# Mutating a nanobody against a Blastopirellula DUF4347 protein

The target is a DUF4347 domain-containing protein from Blastopirellula.

Target sequence: MSYGQMILLTAADPWDLERLEAHLCADCEAEPEIGMLISSSPEGARFLELQWEDWAIAVVYESGDIVRQESAEIAQSFAEFREDQERIANCSQRIIVMASDDPEMEHFHDFALLIESLEKLPGAVLFDPENETFS

Starting nanobody, numbered sequentially rather than by an antibody scheme: QVQLVESGGGLVQAGGSLRLSCAASGSIFDDYDMGWYRQAPGKERELVAAISAPTGITYYADSVKGRFTISRDNAKNTVYLQMNSLKPEDTAVYYCAALDRYDRALYWGQGTQVTVSS

Co-folded model of the target and the binder:
């Protein structure tokens, strides 16, 4: 049982992990106990990792045609009456936030603070893919 | 300090719905993450759902996902739990809690009984 969130970045200005790291450091809302650094998965995928002693968050940046196709599907299925439906549908970059298991809810506030910091990004739209809802 | 009062519990048939409310006293309600917990007879109190103060991010126990919805109305200092598709396993005393910045329950309500009959 773990937390997750998608952030659609609907503004045109491109992002990357280094830029995200700089934003999170400057904003200082999320304060991991051990630190924050860009890491690689065993498969070679890069991500930004925020570490606590026994808990971690992975922040993944994705962009391109697959992201645009999935954003169009999200907009068609779940944003029908939103004023920003077209902007969502054309989104070609996003952030995926994935946390390790937290069954005792010891880190819920830490997760929420990270999402609050990412929500400040230009054109950020929060979407919960598990419950298929916008915030 | 913060005082919490739950209401809306009762007896309902399986498949039915109930809406619980938790009224909070205090001008700092907006600063607390809020949670709903439940305790069935002979069992430990368990988390059902939580909602964050800053952005309204929600969290649900697996047993209630898709059936229960937590929400908050900061203008009314109130947290809600909409419970749909109720099952006999949902029978418990439901407690509202205000959580500190480390997600520890600081304040508890008195509880409201929910009984789901088959």
């Amino acid at each position: 049982m773990s937390y997750g969130q998608m952030i659609l970045l609907t503004a045109a200005d491109p992002w990357d992990l280094e830029r995200l790291e700089a934003h999170l450091c400057a904003d200082c809302e999320a304060e991991p106990e051990i630190g924050m650094l860009i890491s690689s998965s065993p498969e070679g995928a890069r991500f930004l990792e925020l570490q606590w002693e026994d808990w971690a968050i992975a922040v993944v940046y994705e962009s391109g045609d697959i992201v645009r196709q999935e954003s169009a599907e999200i907009a068609q299925s779940f944003a029908e009456f939103r004023e920003d439906q077209e902007r969502i549908a054309n989104c070609s970059q996003r952030i995926i936030v994935m946390a390790s298991d937290d069954p005792e809810m010891e880190h819920f506030h830490d997760f929420a603070l990270l999402i609050e910091s990412l929500e400040k990004l230009p054109g950020a739209v929060l979407f919960d893919p598990e419950n298929e809802t916008f915030s | 300090q913060v005082q919490l009062v739950e209401s809306g519990g009762g007896l309902v048939q399986a498949g039915g719905s109930l809406r619980l409310s938790c009224a909070a006293s205090g001008s700092i309600f907006d600063d607390y993450d809020m949670g709903w917990y439940r305790q069935a007879p002979g069992k430990e109190r368990e988390l059902v759902a939580a909602i964050s103060a800053p952005t309204g991010i929600t969290y649900y126990a697996d047993s209630v996902k898709g059936r229960f919805t937590i929400s908050r109305d900061n203008a009314k200092n109130t947290v809600y739990l909409q419970m749909n598709s109720l099952k006999p396993e949902d029978t418990a005393v439901y407690y509202c809690a205000a959580l500190d910045r480390y997600d520890r329950a600081l304040y508890w309500g008195q509880g409201t009984q929910v009984t789901v009959s088959s």

All structures and outcomes here are computed predictions, plausible but untested by experiment.

## Candidate 1

If we make Asp31Ile in the binder, do we lose affinity?

Prediction: Yes, affinity falls. Asp31, in CDR1, has no lasting contact with the target, and the mutant cannot be placed reliably, so contacts do not explain the loss. An oily side chain may suit this loop less well than a charged one. The starting sequence remains our working design.

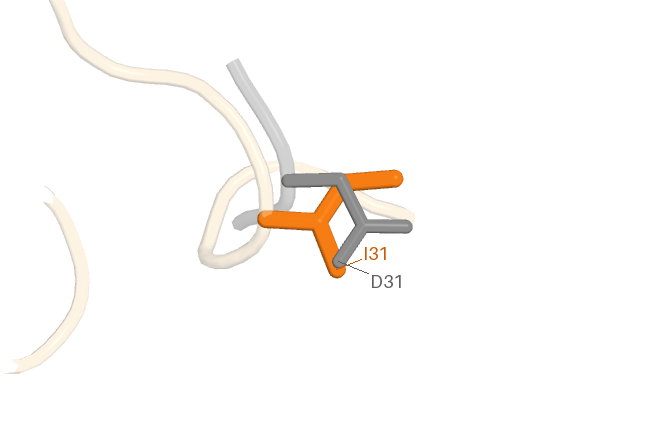
Asp31Ile, with the old side chain gray and the new one orange; target residues, blue in other close-ups, are too distant to draw. These views use one predicted model apiece and draw its polar contacts as dashes; the discussion ignores those that don't recur across predictions.

## Candidate 2

How does Asp33Arg + Tyr102Leu alter the way the binder recognises the target?

Prediction: Recognition worsens. Asp33 in CDR1 rests against target Phe108 and His109 and hydrogen-bonds to the histidine, while Tyr102 in CDR3 only grazes target Glu106. The mutant has no dependable pose. Replacing a short acid with a long cation probably disrupts that hydrogen bond, although either mutation could be responsible. We keep neither.

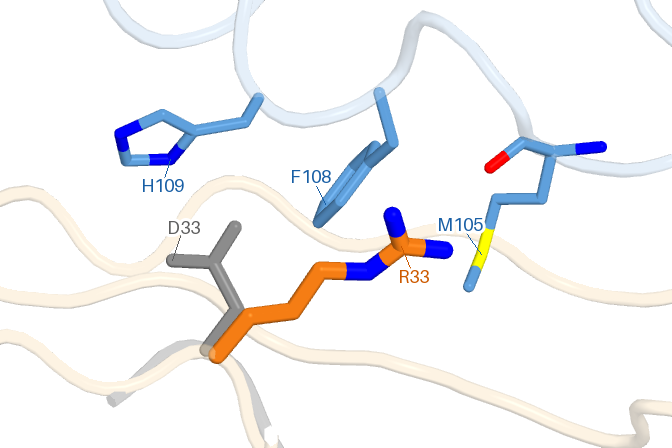
Asp33Arg, superimposed on the earlier pose, with target Met105, Phe108 and His109.

## Candidate 3

Should we expect Ser52Arg + Pro54Ile to leave binding intact, or change it?

Prediction: Change it, for the worse. In CDR2, Ser52 touches target Phe108, and Pro54 meets target His109 and Glu116. With both replaced, the binder's placement becomes uncertain. Arginine may be too large for the serine's space, but we cannot separate that from the loss of proline. The working design stands.

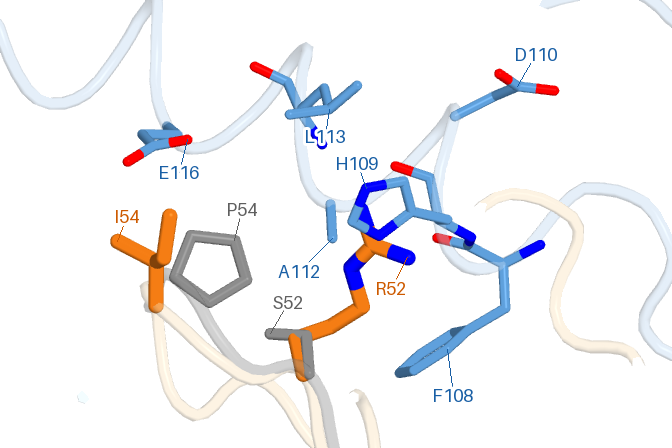
Ser52Arg + Pro54Ile, overlaid on the earlier pose, with target Phe108, His109, Asp110, Ala112, Leu113 and Glu116.

## Candidate 4

How would you classify the effect of Ala53Val on affinity: enhancing, neutral or detrimental?

Prediction: Roughly neutral. Neither alanine nor valine engages the target steadily from this CDR2 position, which may be why the extra bulk matters little. Binder Asp33 loses its packing against target His109, without evident cost. We stay with Ala53.

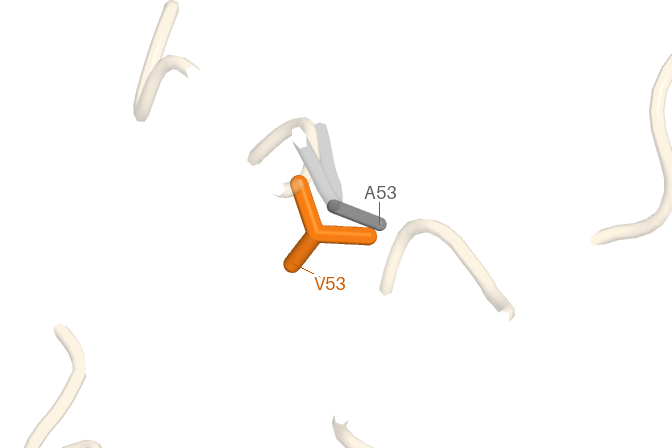
Ala53Val, with no target residue near enough to show.

## Candidate 5

If we make Asp33Glu, do we lose affinity?

Prediction: No, we gain it. Glu33 preserves the aspartate's contacts with target Phe108 and His109, including the hydrogen bond. The differences lie elsewhere: binder Thr55 now hydrogen-bonds to target Glu119, and binder Tyr59 to the backbone of target Asp102, while binder Pro54 eases away from target Glu116. The extra methylene may let the binder settle differently while still holding the histidine. Glu33 enters the working design.

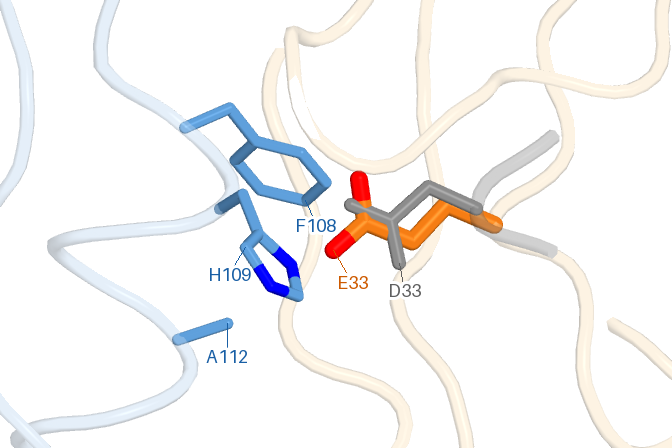
Asp33Glu beside target Phe108, His109 and Ala112.

## Candidate 6

How does Asp103Glu alter recognition of the target?

Prediction: Recognition worsens sharply. Asp103 in CDR3 nestles against target Met105, Phe108 and His109 and hydrogen-bonds to the backbone of the latter two. With glutamate, no reliable complex emerges. Backbone groups have little freedom to follow a moving partner, so a longer side chain probably carries the carboxylate out of position. We retain Asp103.

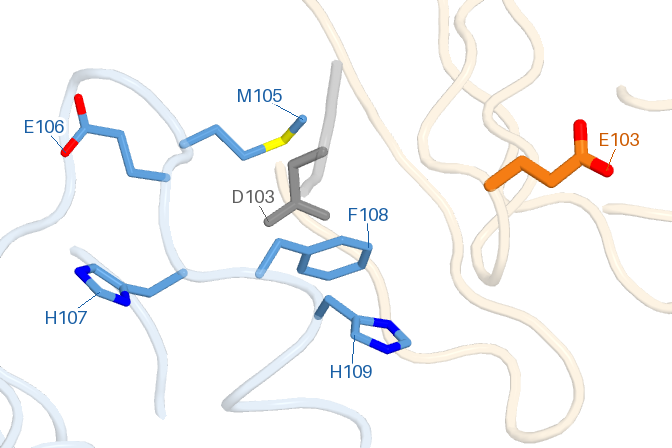
Asp103Glu, placed on the earlier pose, with target Met105, Glu106, His107, Phe108 and His109.

## Candidate 7

Should we expect Pro54Arg + Thr55Val + Tyr59Gln to leave binding intact, or change it?

Prediction: Change it, for the better. Where Pro54 only brushes target Glu116, Arg54 lies against it and forms a salt bridge. Val55 gives up threonine's hydrogen bond to target Glu119, stays beside Glu116 and reaches the target's hydrophobic Leu126. Gln59 keeps target Tyr3 and Phe108 and adds Met1, but loses tyrosine's contact with target Met105 and its backbone bond to Asp102.

Binder Leu47 also gains target Met1, and binder Ile57 gains target Phe108. Charge pairing and added nonpolar contact plausibly outweigh the lost hydrogen bonds. The credit belongs to these CDR2 mutations as a group, and all go forward.

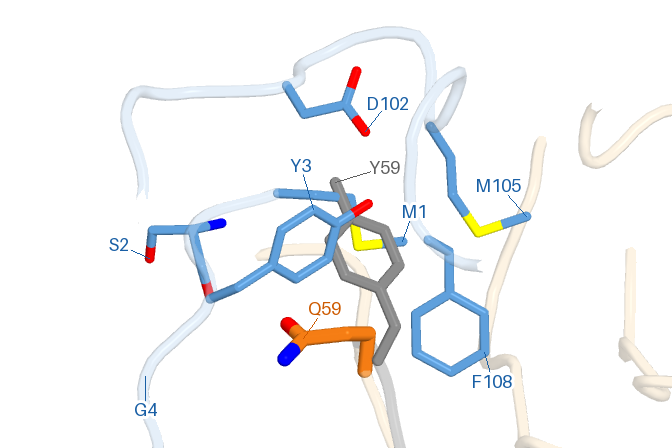
Tyr59Gln among target residues including Met1, Tyr3, Asp102, Met105 and Phe108.

## Candidate 8

Is the effect of Tyr102Leu alone on affinity enhancing, neutral or detrimental?

Prediction: Detrimental. Tyr102 skims target Met105 and Glu106, whereas leucine holds no steady contact. Binder Arg101 gains salt bridges to target Glu29 and Glu116, and binder Arg104 meets target His109. However, binder Leu47 and Gln59 lose target Met1, and binder Ala50 loses target Met105. The new salt bridges apparently do not repay the lost packing around the methionines. We drop the mutation.

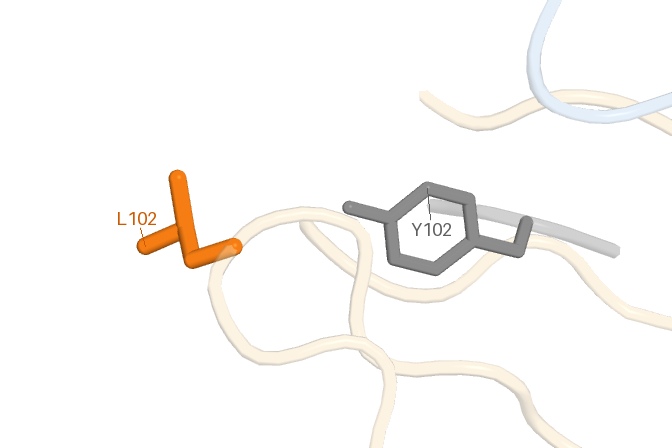
Tyr102Leu, with the old binder overlaid on the new pose and no target residue close enough to draw.

## Candidate 9

If we make Tyr32Asn + Arg101Ala, do we lose affinity?

Prediction: No, we gain it. Position 32 in CDR1 has no steady target contact before or after, and Ala101 in CDR3 touches target His109 just as arginine does. The contacts therefore leave the gain unexplained. Perhaps alanine provides that touch without a long, flexible side chain to accommodate, but Asn32 may contribute too. Both join the working design.

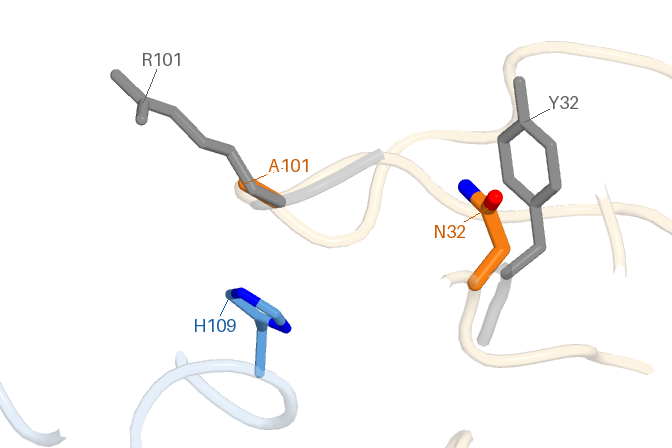
Tyr32Asn + Arg101Ala, shown with target His109.

## Candidate 10

How does Ala101Tyr alter the way the binder recognises the target?

Prediction: Recognition worsens. Tyrosine still meets target His109, but binder Asp103 loses a hydrogen bond to the backbone of target His107. A bulky ring here may nudge CDR3 enough to disturb its neighbour's geometry. Ala101 stays.

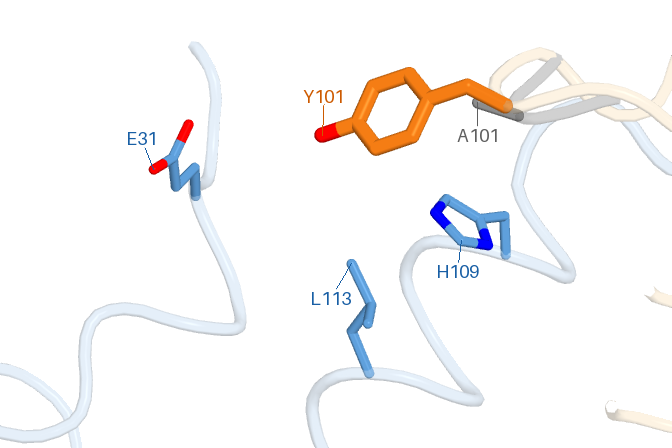
Ala101Tyr with target Glu31, His109 and Leu113.

## Candidate 11

Should we expect Glu33Gln to leave binding intact, or change it?

Prediction: Change it, for the worse. Glutamine is nearly the same size and still lies against target Phe108 and His109, but the hydrogen bond to His109 disappears. This suggests that filling the space is insufficient, and that the histidine prefers a carboxylate to a neutral amide. We keep Glu33.

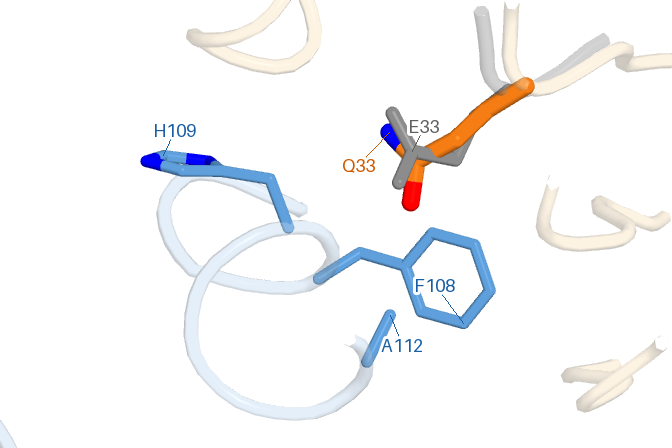
Glu33Gln next to target Phe108, His109 and Ala112.

## Candidate 12

How would you classify the effect of Glu33Asp + Gln59Tyr on affinity: enhancing, neutral or detrimental?

Prediction: Detrimental. Both mutations restore starting residues. Tyr59 recovers target Met105 and the backbone bond to target Asp102, but Asp33 now reaches only target Phe108, losing His109. Binder Leu47 also loses target Met1, and binder Asp103 its bond to the target His107 backbone. Candidate 5 makes the shorter acid a likely cause, though tyrosine's share is unknown. Neither reversion is kept.

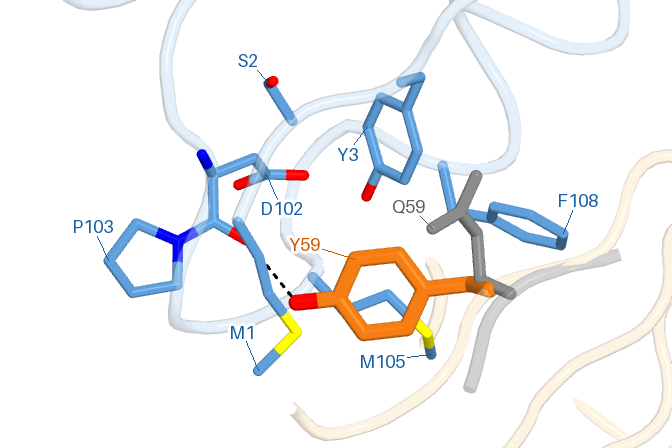
Gln59Tyr among target residues including Met1, Tyr3, Asp102, Met105 and Phe108.

## Candidate 13

If we make Val55Lys + Arg104Lys, do we lose affinity?

Prediction: Yes, affinity falls. In the working design, Val55 touches target Glu116, Glu119 and Leu126. Lysine stays beside both acids without forming a salt bridge, and loses Leu126. In CDR3, Lys104 gives up arginine's faint contact with target Glu106.

Elsewhere, binder Ile57 trades target Phe108 for Ala112, binder Arg54 pairs with target Glu29, and binder Tyr60 meets target Asn131. Lost hydrophobic contact may explain the decline, although neither mutation is tested alone. We discard both.

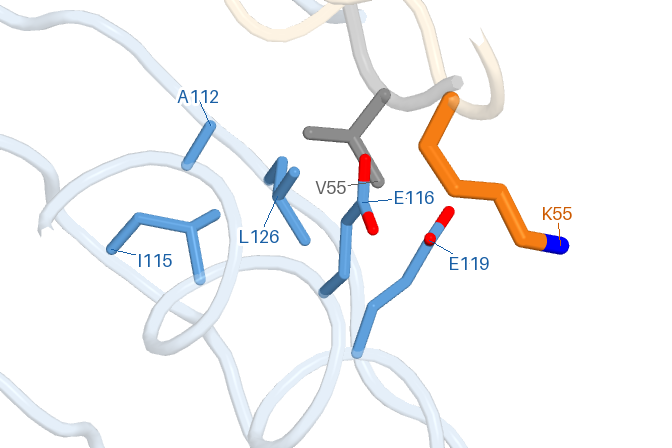
Val55Lys with target Ala112, Ile115, Glu116, Glu119 and Leu126.

## Candidate 14

How does Val55Leu alter recognition of the target?

Prediction: Recognition is essentially unchanged. Leucine keeps valine's partners, including target Leu126, and adds target Ile115. Binder Lys65 gains contact with target Glu130, while binder Ile57 again swaps target Phe108 for Ala112. Position 55 seems to accept either aliphatic side chain, with no reward for extra size. Val55 remains.

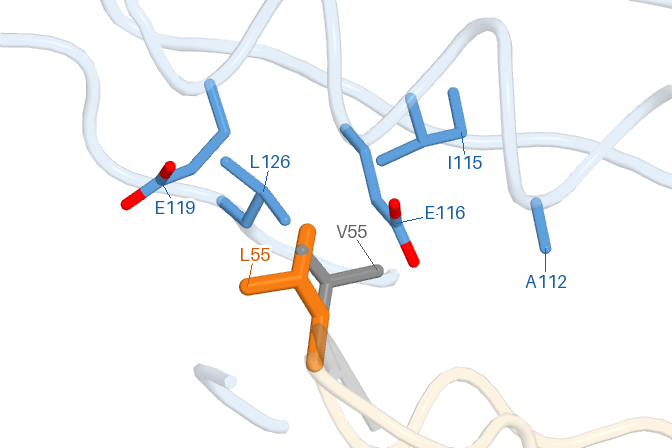
Val55Leu with target Ala112, Ile115, Glu116, Glu119 and Leu126.

## Candidate 15

Should we expect Arg54Lys to leave binding intact, or change it?

Prediction: Leave it about intact. Both side chains lean on target Glu116, and in this comparison neither forms a steady salt bridge. A long, positive residue beside that acid appears to serve with either kind of tip. We continue with Arg54.

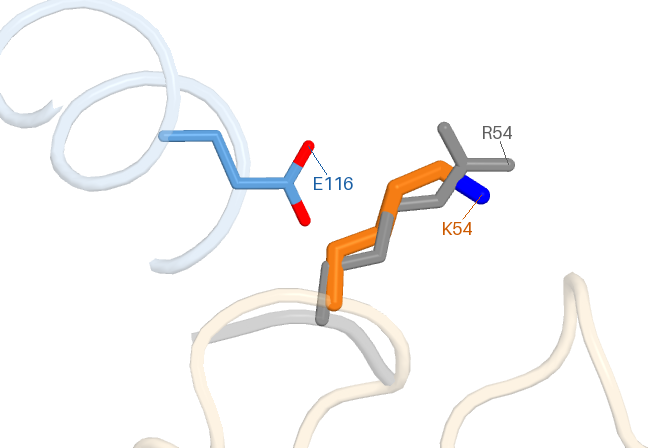
Arg54Lys beside target Glu116.

## Candidate 16

Is the effect of Met34Val + Tyr102Arg on affinity enhancing, neutral or detrimental?

Prediction: Enhancing. Position 34 has no steady target contact with either residue. Tyr102 grazes target Glu106, and Arg102 only lightly touches target Met105 and Glu106, so contacts explain little. A positive charge near Glu106 could help, as could altered support beneath CDR1, where residue 34 usually faces the nanobody's core. We carry both forward without knowing which matters.

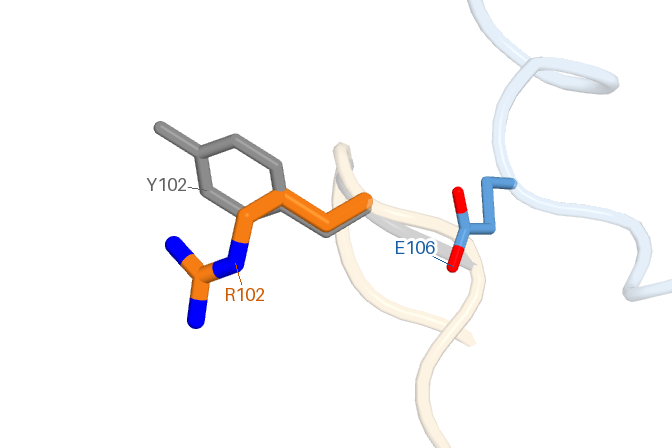
Tyr102Arg near target Glu106.

## Candidate 17

If we make Ala53Val + Ala101Arg, do we lose affinity?

Prediction: Yes, affinity falls steeply. Position 53 still has no steady target partner. Arg101 exchanges alanine's contact with target His109 for a salt bridge to target Glu116. Binder Glu33 and Ile57 gain target Ala112, but Glu33 also comes close to the like charge of target Glu116. Binder Leu47 loses target Met1, and binder Ala50 and Asp103 lose target Met105.

Since Ala53Val alone is about neutral in an earlier background, arginine is the likelier cause. As in candidate 8, its salt bridging accompanies lost packing on the methionines. We keep both alanines.

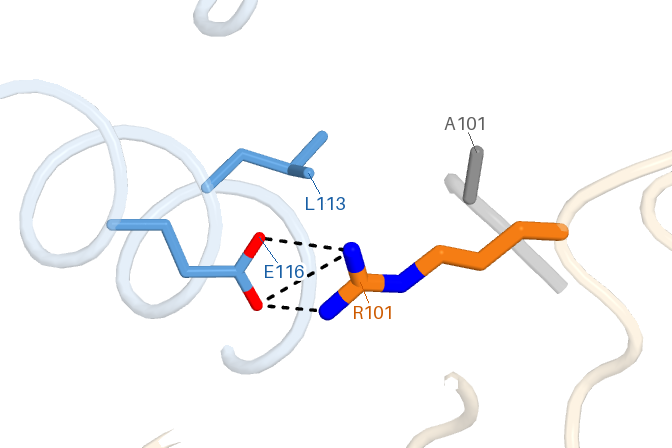
Ala101Arg, with the old binder superimposed on the new pose, beside target Leu113 and Glu116.

## Candidate 18

How does Asp30Ser + Asp31Ile + Ala101Arg alter the way the binder recognises the target?

Prediction: Recognition worsens greatly. Neither CDR1 aspartate holds the target steadily, while Ala101 sits against target His109. The mutant's pose is too uncertain to read contacts from. Asp31Ile is unfavorable alone, and Ala101Arg features in the previous loss, so both are suspects. None of these mutations is kept.

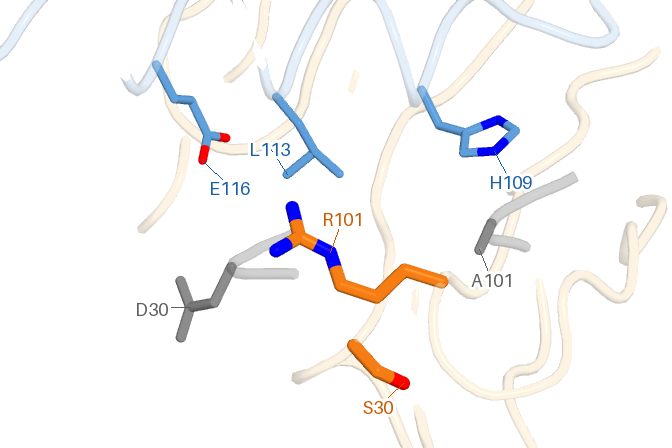
Ala101Arg and Asp30Ser, with target His109, Leu113 and Glu116.

## The resulting design

Candidate 16 is the best overall, predicted to be far better than the start and to have a confidently modelled interface. It carries Tyr32Asn + Asp33Glu + Met34Val + Pro54Arg + Thr55Val + Tyr59Gln + Arg101Ala + Tyr102Arg.

Final sequence: QVQLVESGGGLVQAGGSLRLSCAASGSIFDDNEVGWYRQAPGKERELVAAISARVGITQYADSVKGRFTISRDNAKNTVYLQMNSLKPEDTAVYYCAALDARDRALYWGQGTQVTVSS

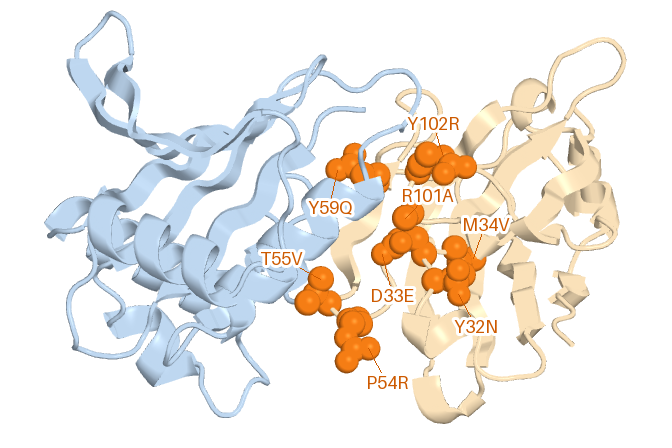
The whole final complex, with the target pale blue, the binder pale orange and side chains that differ from the start as orange spheres.

## What does this target want from a binder?

The predictions favor an interface centred on target Phe108 and His109, held by binder acids of particular lengths. Glutamate suits position 33, where it hydrogen-bonds to the histidine, and aspartate suits position 103, where it bonds to the target backbone from His107 to His109. Next to them, small Ala101 is preferred.

Around this centre, the favored design covers nonpolar target surface. Binder Leu47, Ala50, Ser52 and Gln59 together meet target Met1, Tyr3, Met105 and Phe108, while binder Ile57 lies against target Phe108, Phe111 and Ile115. Valine or leucine at binder position 55 reaches target Leu126, and arginine or lysine at 54 suits target Glu116. From the framework, Tyr60 touches target Asn131 and Lys65 forms a salt bridge with target Glu130. Binder Asn32, Val34, Gln59 and Arg102 are supported only in combination with other mutations.

In the binder, the predictions argue against lengthening Asp103, shortening or neutralising Glu33, and placing bulky residues at 101, isoleucine at 31 or leucine at 102. Arginine at 52 and lysine at 55 are also suspect, though each is seen only in a pair. A new salt bridge appears to be a poor trade when it comes with lost packing on target Met1 and Met105.